# Mutations in a minibinder against a PEP-CTERM sorting domain-containing protein

The target is a PEP-CTERM sorting domain-containing protein from Planctomycetota, or possibly one domain of it.

Target sequence: MTRINNTVLIASIAALSGNALAALPTAHTWPMEHIMVSMDDTYTLHAHANTSAANPIEMLHFAGETYEGNASALNDMYYTDQYGWILDGIVDPGAGNSIWIELVSQTDGLETYEGGMRMMIGEQTFNPIFGTDSSAANWQWSGMMTHNWYAAAQLGDYEATYSIYVGDSAGNAVDGYSAGEVTLNFRAVPTPAPMALLGLGSLVATRRKRG

Starting binder: MKTKMEKYQEVLEEAFDEIAKEAKDEEEEDFVDEAKYAVLEIMQYFVSKDAGLPLKEFKKIVKDALRESLEKGNTDPEEFAEELFEALEEYLKK

Folding the sequences together gives this model.
């Protein structure tokens, strides 16, 4: 795969060229991992992602990058926005209601910040959610594709379990619906070998060719 | 009856159903499947901002971008998404 040179360069240029503007956090490369939310004929919500403890989403650290504003919460963290909440089909929560997502439990040290659309990171709030920084455990989801930022300070495995339910404008569960549940898996890992090798390998290869 | 978002989603599904038939092999099929989610994100962005993007033009621009990507052998959904976003922005500047 030859994409590492062009894709890494584009993302790295934005982060490394921050002499004029503050860098933005780096969106996870493709493919996205979607958390598919649906409702069945008995008004039960379901949520599913194609990951597991054995096949988690990686959280990465981008050394030397400094973010400003609310995004500074990701400074020196291993992070990812690879998980995206999306609707699978038409889900009607009823007038005045919405789909709410509530953190049930998570591995200590996992933090979550509100994201949005991957292509519009500069418009995202990065507000702490799901209990991070004393935020509420529940979060009102817009029903639009949303890639939140998941982060941790230490290497290792993390998971988070969420309840997905129909709530009123205050987040109170609405009678007549049944909640779904999903567990997301993460692993904070060292800098990816292709990115580290590209930097070191390029220097070595250039010197050998010149010398 | 149908919301504005639901109308755009139907048009998106139509566009992808039509283009999926043009995929030559598994690589192109996988690309088309992945590209659909990128288009969904972009669609939701422009619809949520009430950008004035007509349904007919949305469908045409998406289909043209997909066909162009397949014709030039680009099966990178991220590069496709950037190109589509730019095409929609250019349309809306008129």
């Amino acid at each position: 795969m030859t994409r590492i040179n062009n894709t890494v360069l584009i993302a790295s240029i934005a982060a490394l060229s921050g002499n004029a503007l503050a860098a933005l956090p780096t969106a996870h490369t493709w493919p996205m991992e979607h958390i598919m939310v649906s409702m069945d004929d008995t008004y039960t919500l379901h949520a599913h992602a194609n990951t597991s403890a054995a096949n988690p989403i990686e959280m990465l650290h981008f050394a030397g990058e400094t973010y400003e504003g609310n995004a500074s919460a990701l400074n020196d963290m291993y992070y990812t926005d690879q998980y995206g909440w999306i609707l699978d089909g038409i889900v009607d929560p009823g007038a005045g209601n919405s789909i709410w997502i509530e953190l049930v439990s998570q591995t200590d040290g996992l933090e979550t910040y509100e994201g949005g659309m991957r292509m519009m990171i500069g418009e995202q709030t990065f507000n702490p959610i799901f209990g991070t920084d004393s935020s509420a455990a529940n979060w009102q989801w817009s029903g639009m594709m949303t890639h939140n930022w998941y982060a941790a300070a230490q290497l290792g495995d993390y998971e988070a379990t969420y309840s997905i339910y129909v709530g009123d404008s205050a987040g109170n569960a609405v009678d007549g619906y049944s909640a779904g549940e999903v567990t997301l898996n993460f692993r904070a890992v060292p800098t990816p070998a292709p990115m580290a090798l590209l930097g070191l390998g390029s220097l070595v290869a250039t010197r050998r060719k010149r010398g | 009856m149908k919301t504005k978002m639901e109308k755009y989603q139907e048009v998106l599904e139509e566009a992808f159903d039509e283009i999926a038939k043009e995929a030559k092999d598994e690589e192109e099929e996988d690309f088309v499947d992945e590209a659909k989610y990128a288009v969904l994100e972009i669609m939701q962005y422009f619809v949520s901002k009430d950008a004035g993007l007509p349904l007919k033009e949305f469908k045409k621009i998406v289909k043209d971008a997909l066909r162009e990507s397949l014709e030039k052998g680009n099966t990178d959904p991220e590069e496709f998404a950037e190109e589509l976003f730019e095409a929609l922005e250019e349309y809306l500047k008129k």

All structures and effects on binding described here are computed predictions, presumably reasonable but not measured.

1. If K93A goes ahead, the starting design is predicted to be roughly matched as a binder. Neither lysine nor alanine at this position in binder helix 4 keeps a steady contact with the target. The starting design remains the running best.

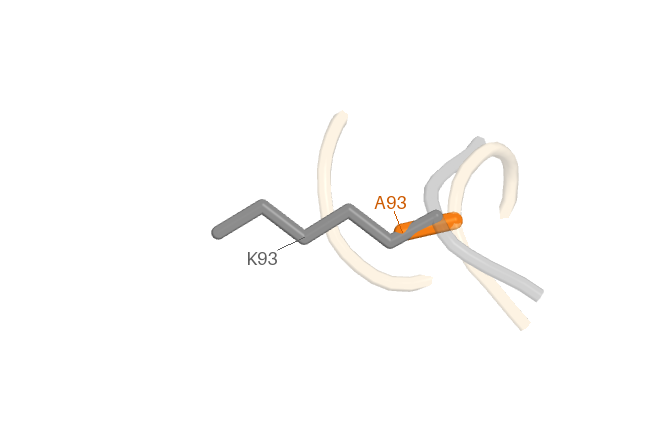
K93A, with no target residue near enough to draw; close-ups show the old side chain in gray, the new in orange and target residues in blue. These views use one predicted model apiece and draw its polar contacts as dashes; the text follows the consensus of the predictions, so the two can differ.

2. The M5R form of the binder is expected to grip the target far less tightly, and is dropped. The methionine, in helix 1, only grazes target M144, yet with arginine the binder cannot be placed with confidence. A charge may be unwelcome beside this nonpolar residue, though so faint a contact hardly explains so large a loss.

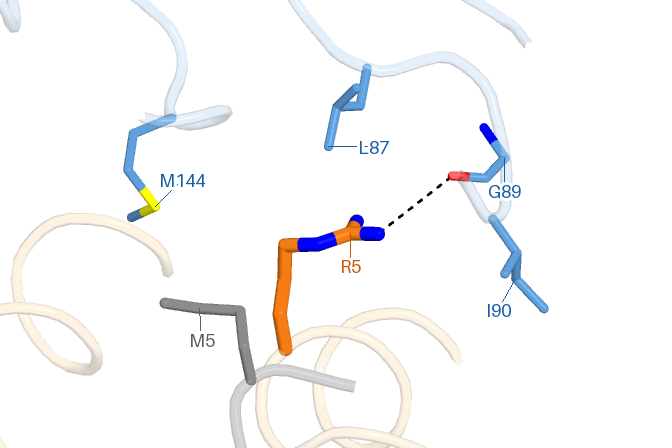
M5R with target L87, G89, I90 and M144.

3. The F16I mutation boosts predicted affinity and enters the running best. This helix 1 position has no lasting contact with the target before or after, so the contacts do not explain the gain. The smaller, branched side chain may alter the binder's own packing.

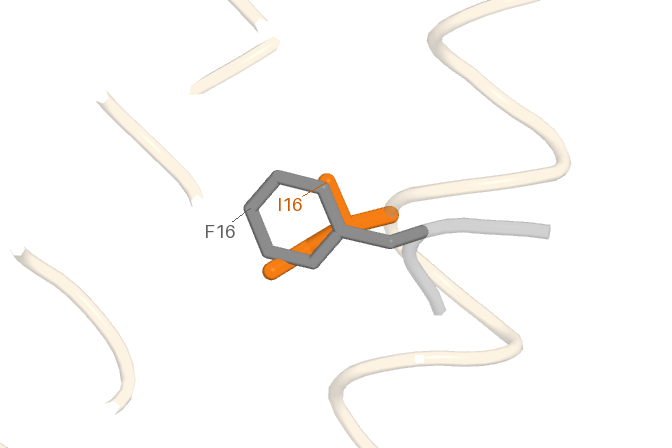
F16I, with no target residue near enough to draw.

4. For this binder, E78Q+E82R greatly hinders modelled binding and is discarded. In helix 4, residue 78 still rests on target W30 and residue 82 still brushes target M119. The pair removes two negative charges and adds a positive one, but the unchanged contacts neither explain the loss nor single out a mutation.

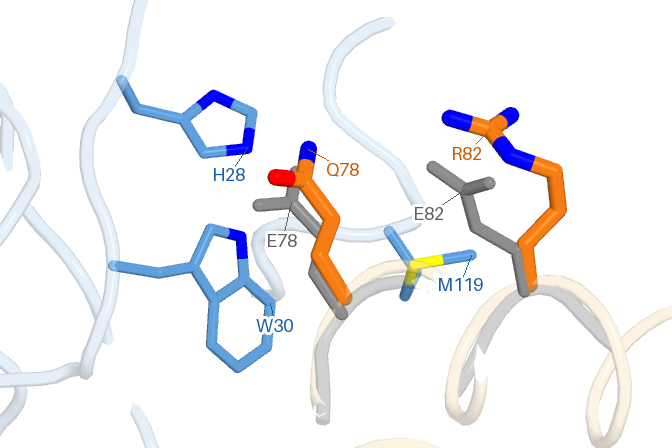
E78Q+E82R with target H28, W30 and M119, the old binder laid onto the new pose.

5. If E86G goes ahead, the variant is expected to bind about as well as the running best, which stays unchanged. Glycine removes a glancing contact between helix 4 and target R3, suggesting that this contact contributes little.

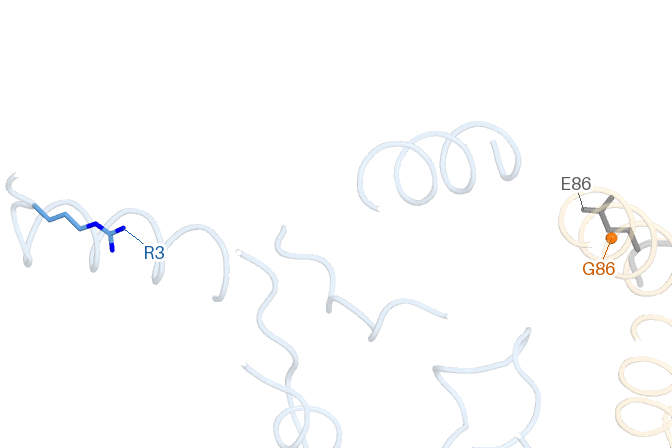
E86G with target R3.

6. The E78L form is predicted to hold the target less tightly, and is not kept. Leucine lies against target W30 as glutamate does, but the binder shifts its pose. Although leucine is a natural partner for an aromatic ring, this site may prefer a flexible side chain whose polar tip can reach water.

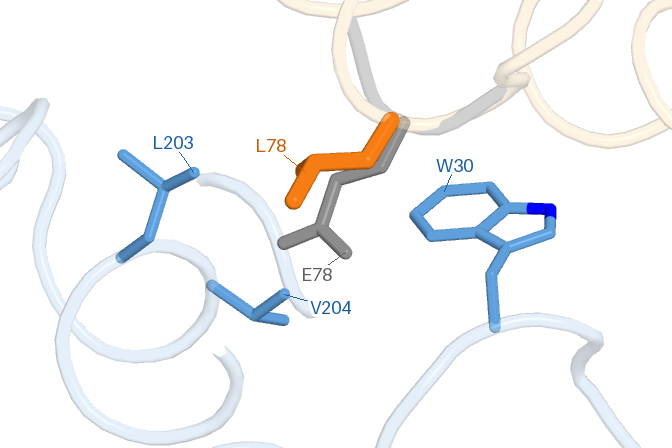
E78L with target W30, L203 and V204, the old binder laid onto the new pose.

7. The E34F+A81I mutations severely compromise computed affinity and are dropped. In the running best, E34 of helix 2 meets target W30 and A81 of helix 4 meets target M119; the variant has no reliable placement. Added bulk may crowd either site, but the two effects cannot be separated.

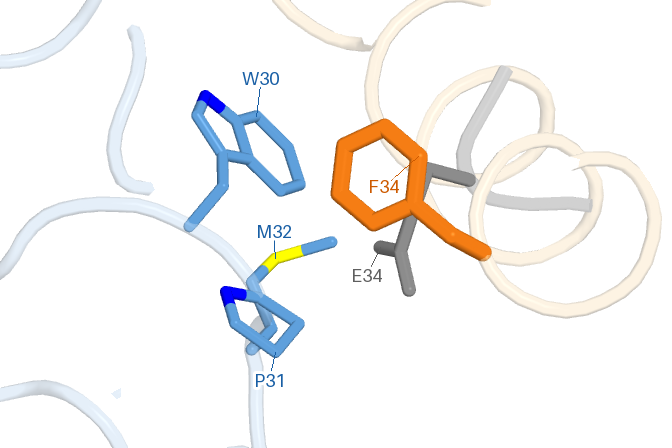
E34F with target W30, P31 and M32.

8. For this binder, P77L+E86G is roughly binding-neutral in the prediction, and is not carried forward. Leucine takes over proline's contact with target W30, and glycine again gives up the light touch on target R3. The pose shifts, and target R118 gains packing from binder E41 and a salt bridge from binder E78. Extra contacts need not bring a net benefit.

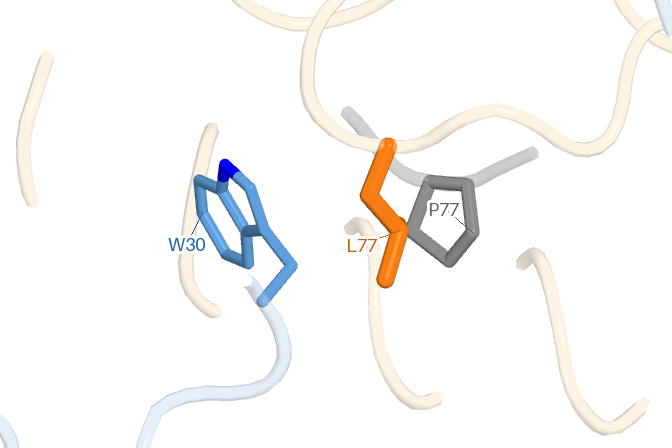
P77L with target W30.

9. If Q44M+E78W goes ahead, the running best is predicted to remain by far the better binder. At position 44 in helix 2, methionine still touches target M144 but cannot replace glutamine's hydrogen bond to the target M145 backbone. Tryptophan at 78 leaves target W30 for A27, R118 and M119. As the pose shifts, binder E41 gains packing against R118 and binder I42 loses M119. The missing bond, the bulky ring or both could be responsible.

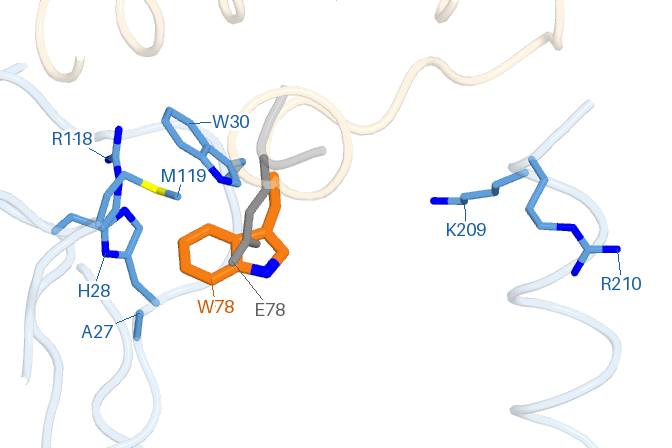
E78W with target residues including A27, W30, R118 and M119.

10. The Q44E+E89M form is expected to grip less tightly, and is set aside. Glutamate at 44 preserves both the packing against target M144 and the hydrogen bond to the M145 backbone, while binder residue 89 has no steady partner in either form. No lost contact accounts for the result, but holding a charge among methionines may be costly.

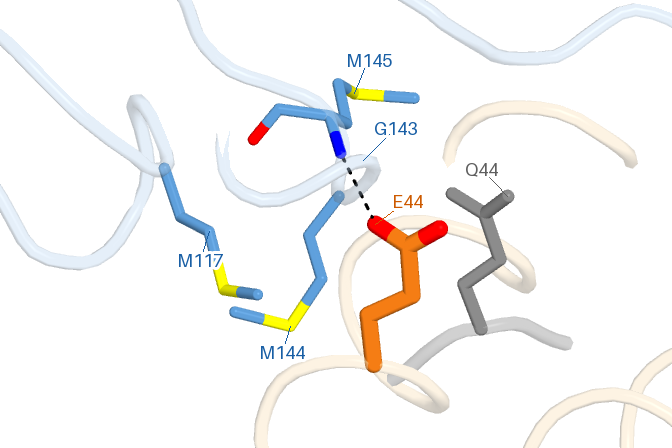
Q44E with target M117, G143, M144 and M145.

11. The E6D+Q44E mutations compromise predicted affinity and are not kept. The shorter aspartate in helix 1 still reaches target I90, and binder E44 retains glutamine's contacts, although the pose moves. Two setbacks sharing Q44E suggest a preference for the neutral amide, though neither isolates it.

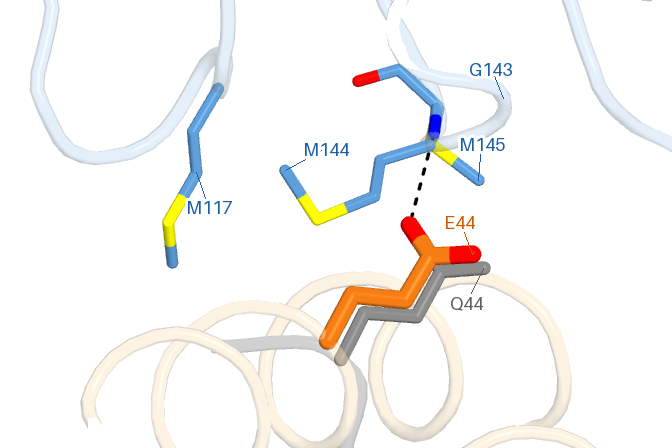
Q44E in this variant, with target M117, G143, M144 and M145.

12. For this binder, E41V+E78K greatly hinders computed binding and is rejected. In the running best, E41 of helix 2 lies against target M117 and M145 and hydrogen-bonds to the R118 backbone, while binder E78 rests on target W30. The variant yields no trustworthy pose. Valine has neither glutamate's reach nor its polar tip, a plausible cause that this pair alone cannot establish.

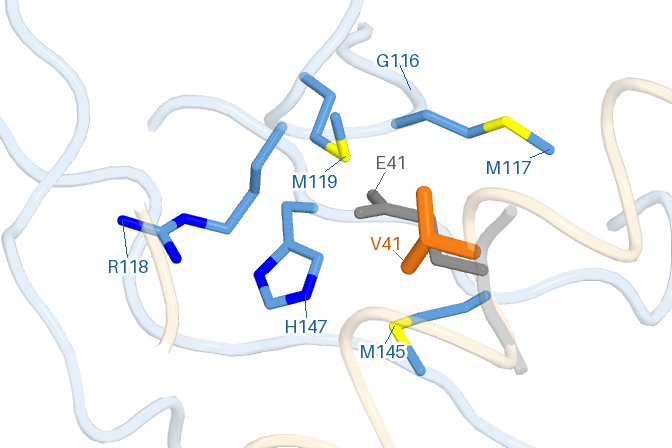
E41V with target G116, M117, R118, M119, M145 and H147, the variant laid onto the earlier pose.

13. If A38P+E78K goes ahead, the running best is predicted to be outperformed, and both mutations are adopted. Proline at 38 contacts target M32 where alanine contacts W30, and lysine at 78 stays on W30. Binder E41 gains packing against target R118 and a hydrogen bond to the M119 backbone. Proline often bends a helix and may reseat helix 2, but neither mutation earns the credit alone. Lysine's acceptability here points toward E41V as the trouble in variant 12.

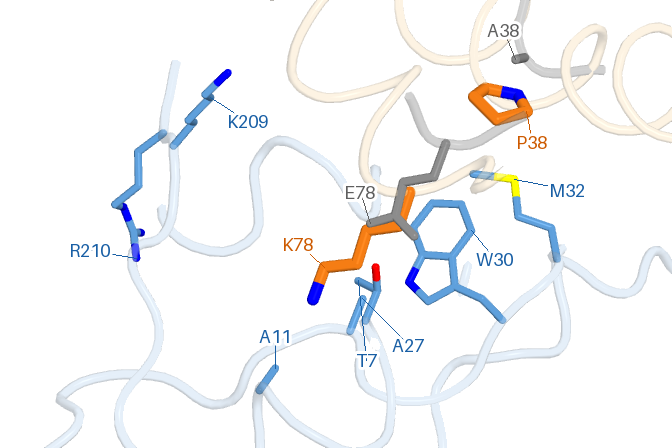
A38P+E78K with target residues including A27, W30 and M32.

14. The E6I+P38L form is modelled as gripping less tightly, and is dropped. Residue 6 stays on target I90, while leucine at 38 touches both target W30 and M32. Binder E34 gains packing against M32 and a hydrogen bond to its backbone, but binder E41 and S48 lose their packing against target R118 and M144, respectively. The pair may improve the fit at one end of helix 2 at the expense of the rest.

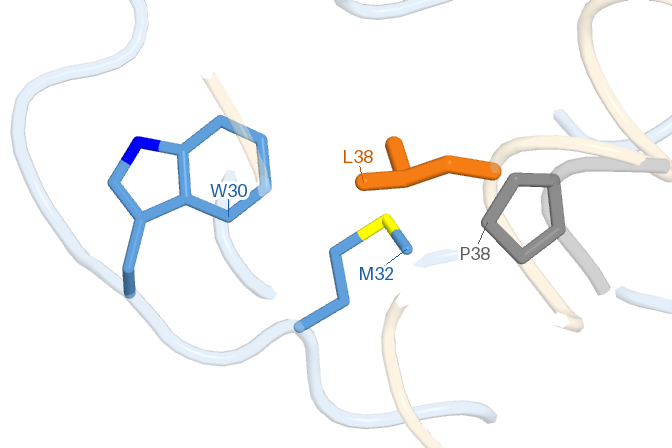
P38L with target W30 and M32.

15. The P77L+F85Y mutations boost expected affinity and join the running best. In helix 4, leucine at 77 adds target P31 to its W30 contact, while tyrosine at 85 keeps target M120 but gives up M119. Binder Y37 also loses target M145. Broader packing by leucine or a more polar ring at 85 may help. P77L brings no gain in variant 8, but that different background leaves the credit unresolved.

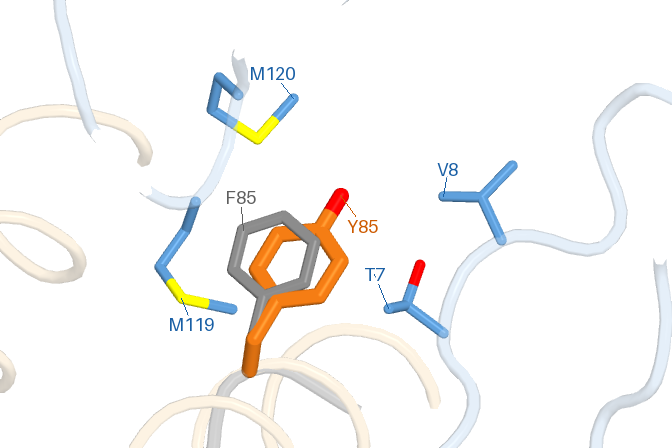
F85Y with target T7, V8, M119 and M120, the old binder laid onto the new pose.

16. For this binder, Q44Y+Y85F sharply hinders predicted binding and is discarded. It replaces the glutamine that engages target M144 and the M145 backbone, along with the tyrosine on target M120, and no dependable pose emerges. Since earlier designs accommodate F85, the likelier cause is a ring at 44 too bulky to stand in for the amide.

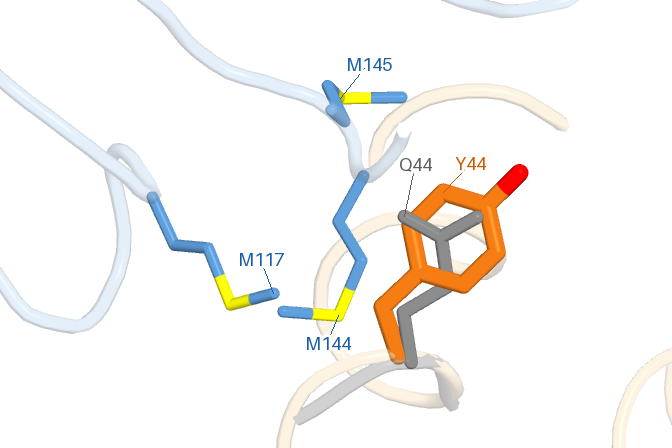
Q44Y with target M117, M144 and M145, the variant laid onto the earlier pose.

17. If E89M goes ahead, the running best is expected to be about matched, and so it stands. Neither side chain at this helix 4 position holds a contact with the target. This strengthens the inference that Q44E causes the loss in variant 10.

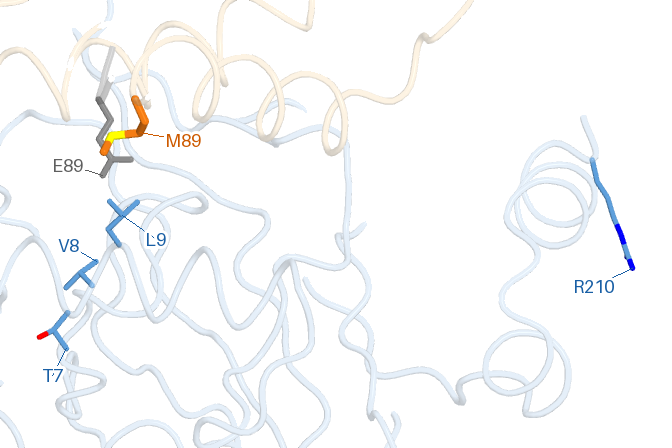
E89M with target T7, V8, L9 and R210.

18. The E89I form is predicted to grip about as tightly, and is not adopted. Residue 89 still lacks a steady partner, but the pose shifts and binder K49 loses its salt bridge to target E123. That bridge may therefore be dispensable.

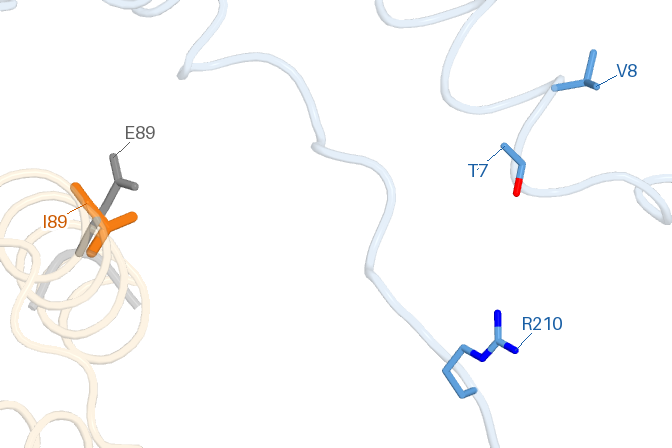
E89I with target T7, V8 and R210.

The best design overall is variant 15, which carries F16I+A38P+P77L+E78K+F85Y. It is predicted to bind far better than the start, with a confidently modelled interface.

Final binder: MKTKMEKYQEVLEEAIDEIAKEAKDEEEEDFVDEAKYPVLEIMQYFVSKDAGLPLKEFKKIVKDALRESLEKGNTDLKEFAEELYEALEEYLKK

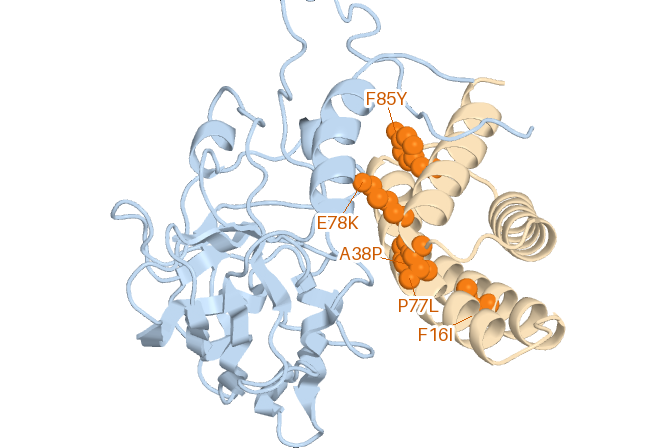
The final complex, with the target in pale blue, the binder in pale orange and side chains that differ from the start as orange spheres.

The predictions favor a binder that covers the target's methionine-rich loops while hydrogen-bonding to their backbone. Helix 2 does most of this, and the evidence, though drawn from paired mutations, supports glutamate at 41 for the backbone of target R118 and M119, and neutral glutamine at 44 for that of M145. Around them, binder Y37 covers target H34 and I86, and binder L40, I42 and S48 meet target M145, M119 and M144, respectively. Binder Y45 lies on target M117 and M120 and hydrogen-bonds to E123. Alternatives at these surrounding positions are untested.

Near target W30, P31 and M32, the favored combination is proline at binder position 38, leucine at 77 and a long, polar-tipped lysine at 78. Binder A81 and E82 meet target M119, and an aromatic ring at 85 covers M120. Away from the interface, isoleucine is preferred to phenylalanine at 16, while 86, 89 and 93 tolerate the mutations tried.

The predictions argue against arginine at 5 and leucine at 78 and, less directly, against valine at 41 or replacing the amide at 44. They also disfavor the added bulk of E34F+A81I, the charge shift of E78Q+E82R and the hydrophobic pairs E6I+P38L and Q44M+E78W. Despite the target's many methionines, more hydrophobic surface is no dependable route to better predicted binding.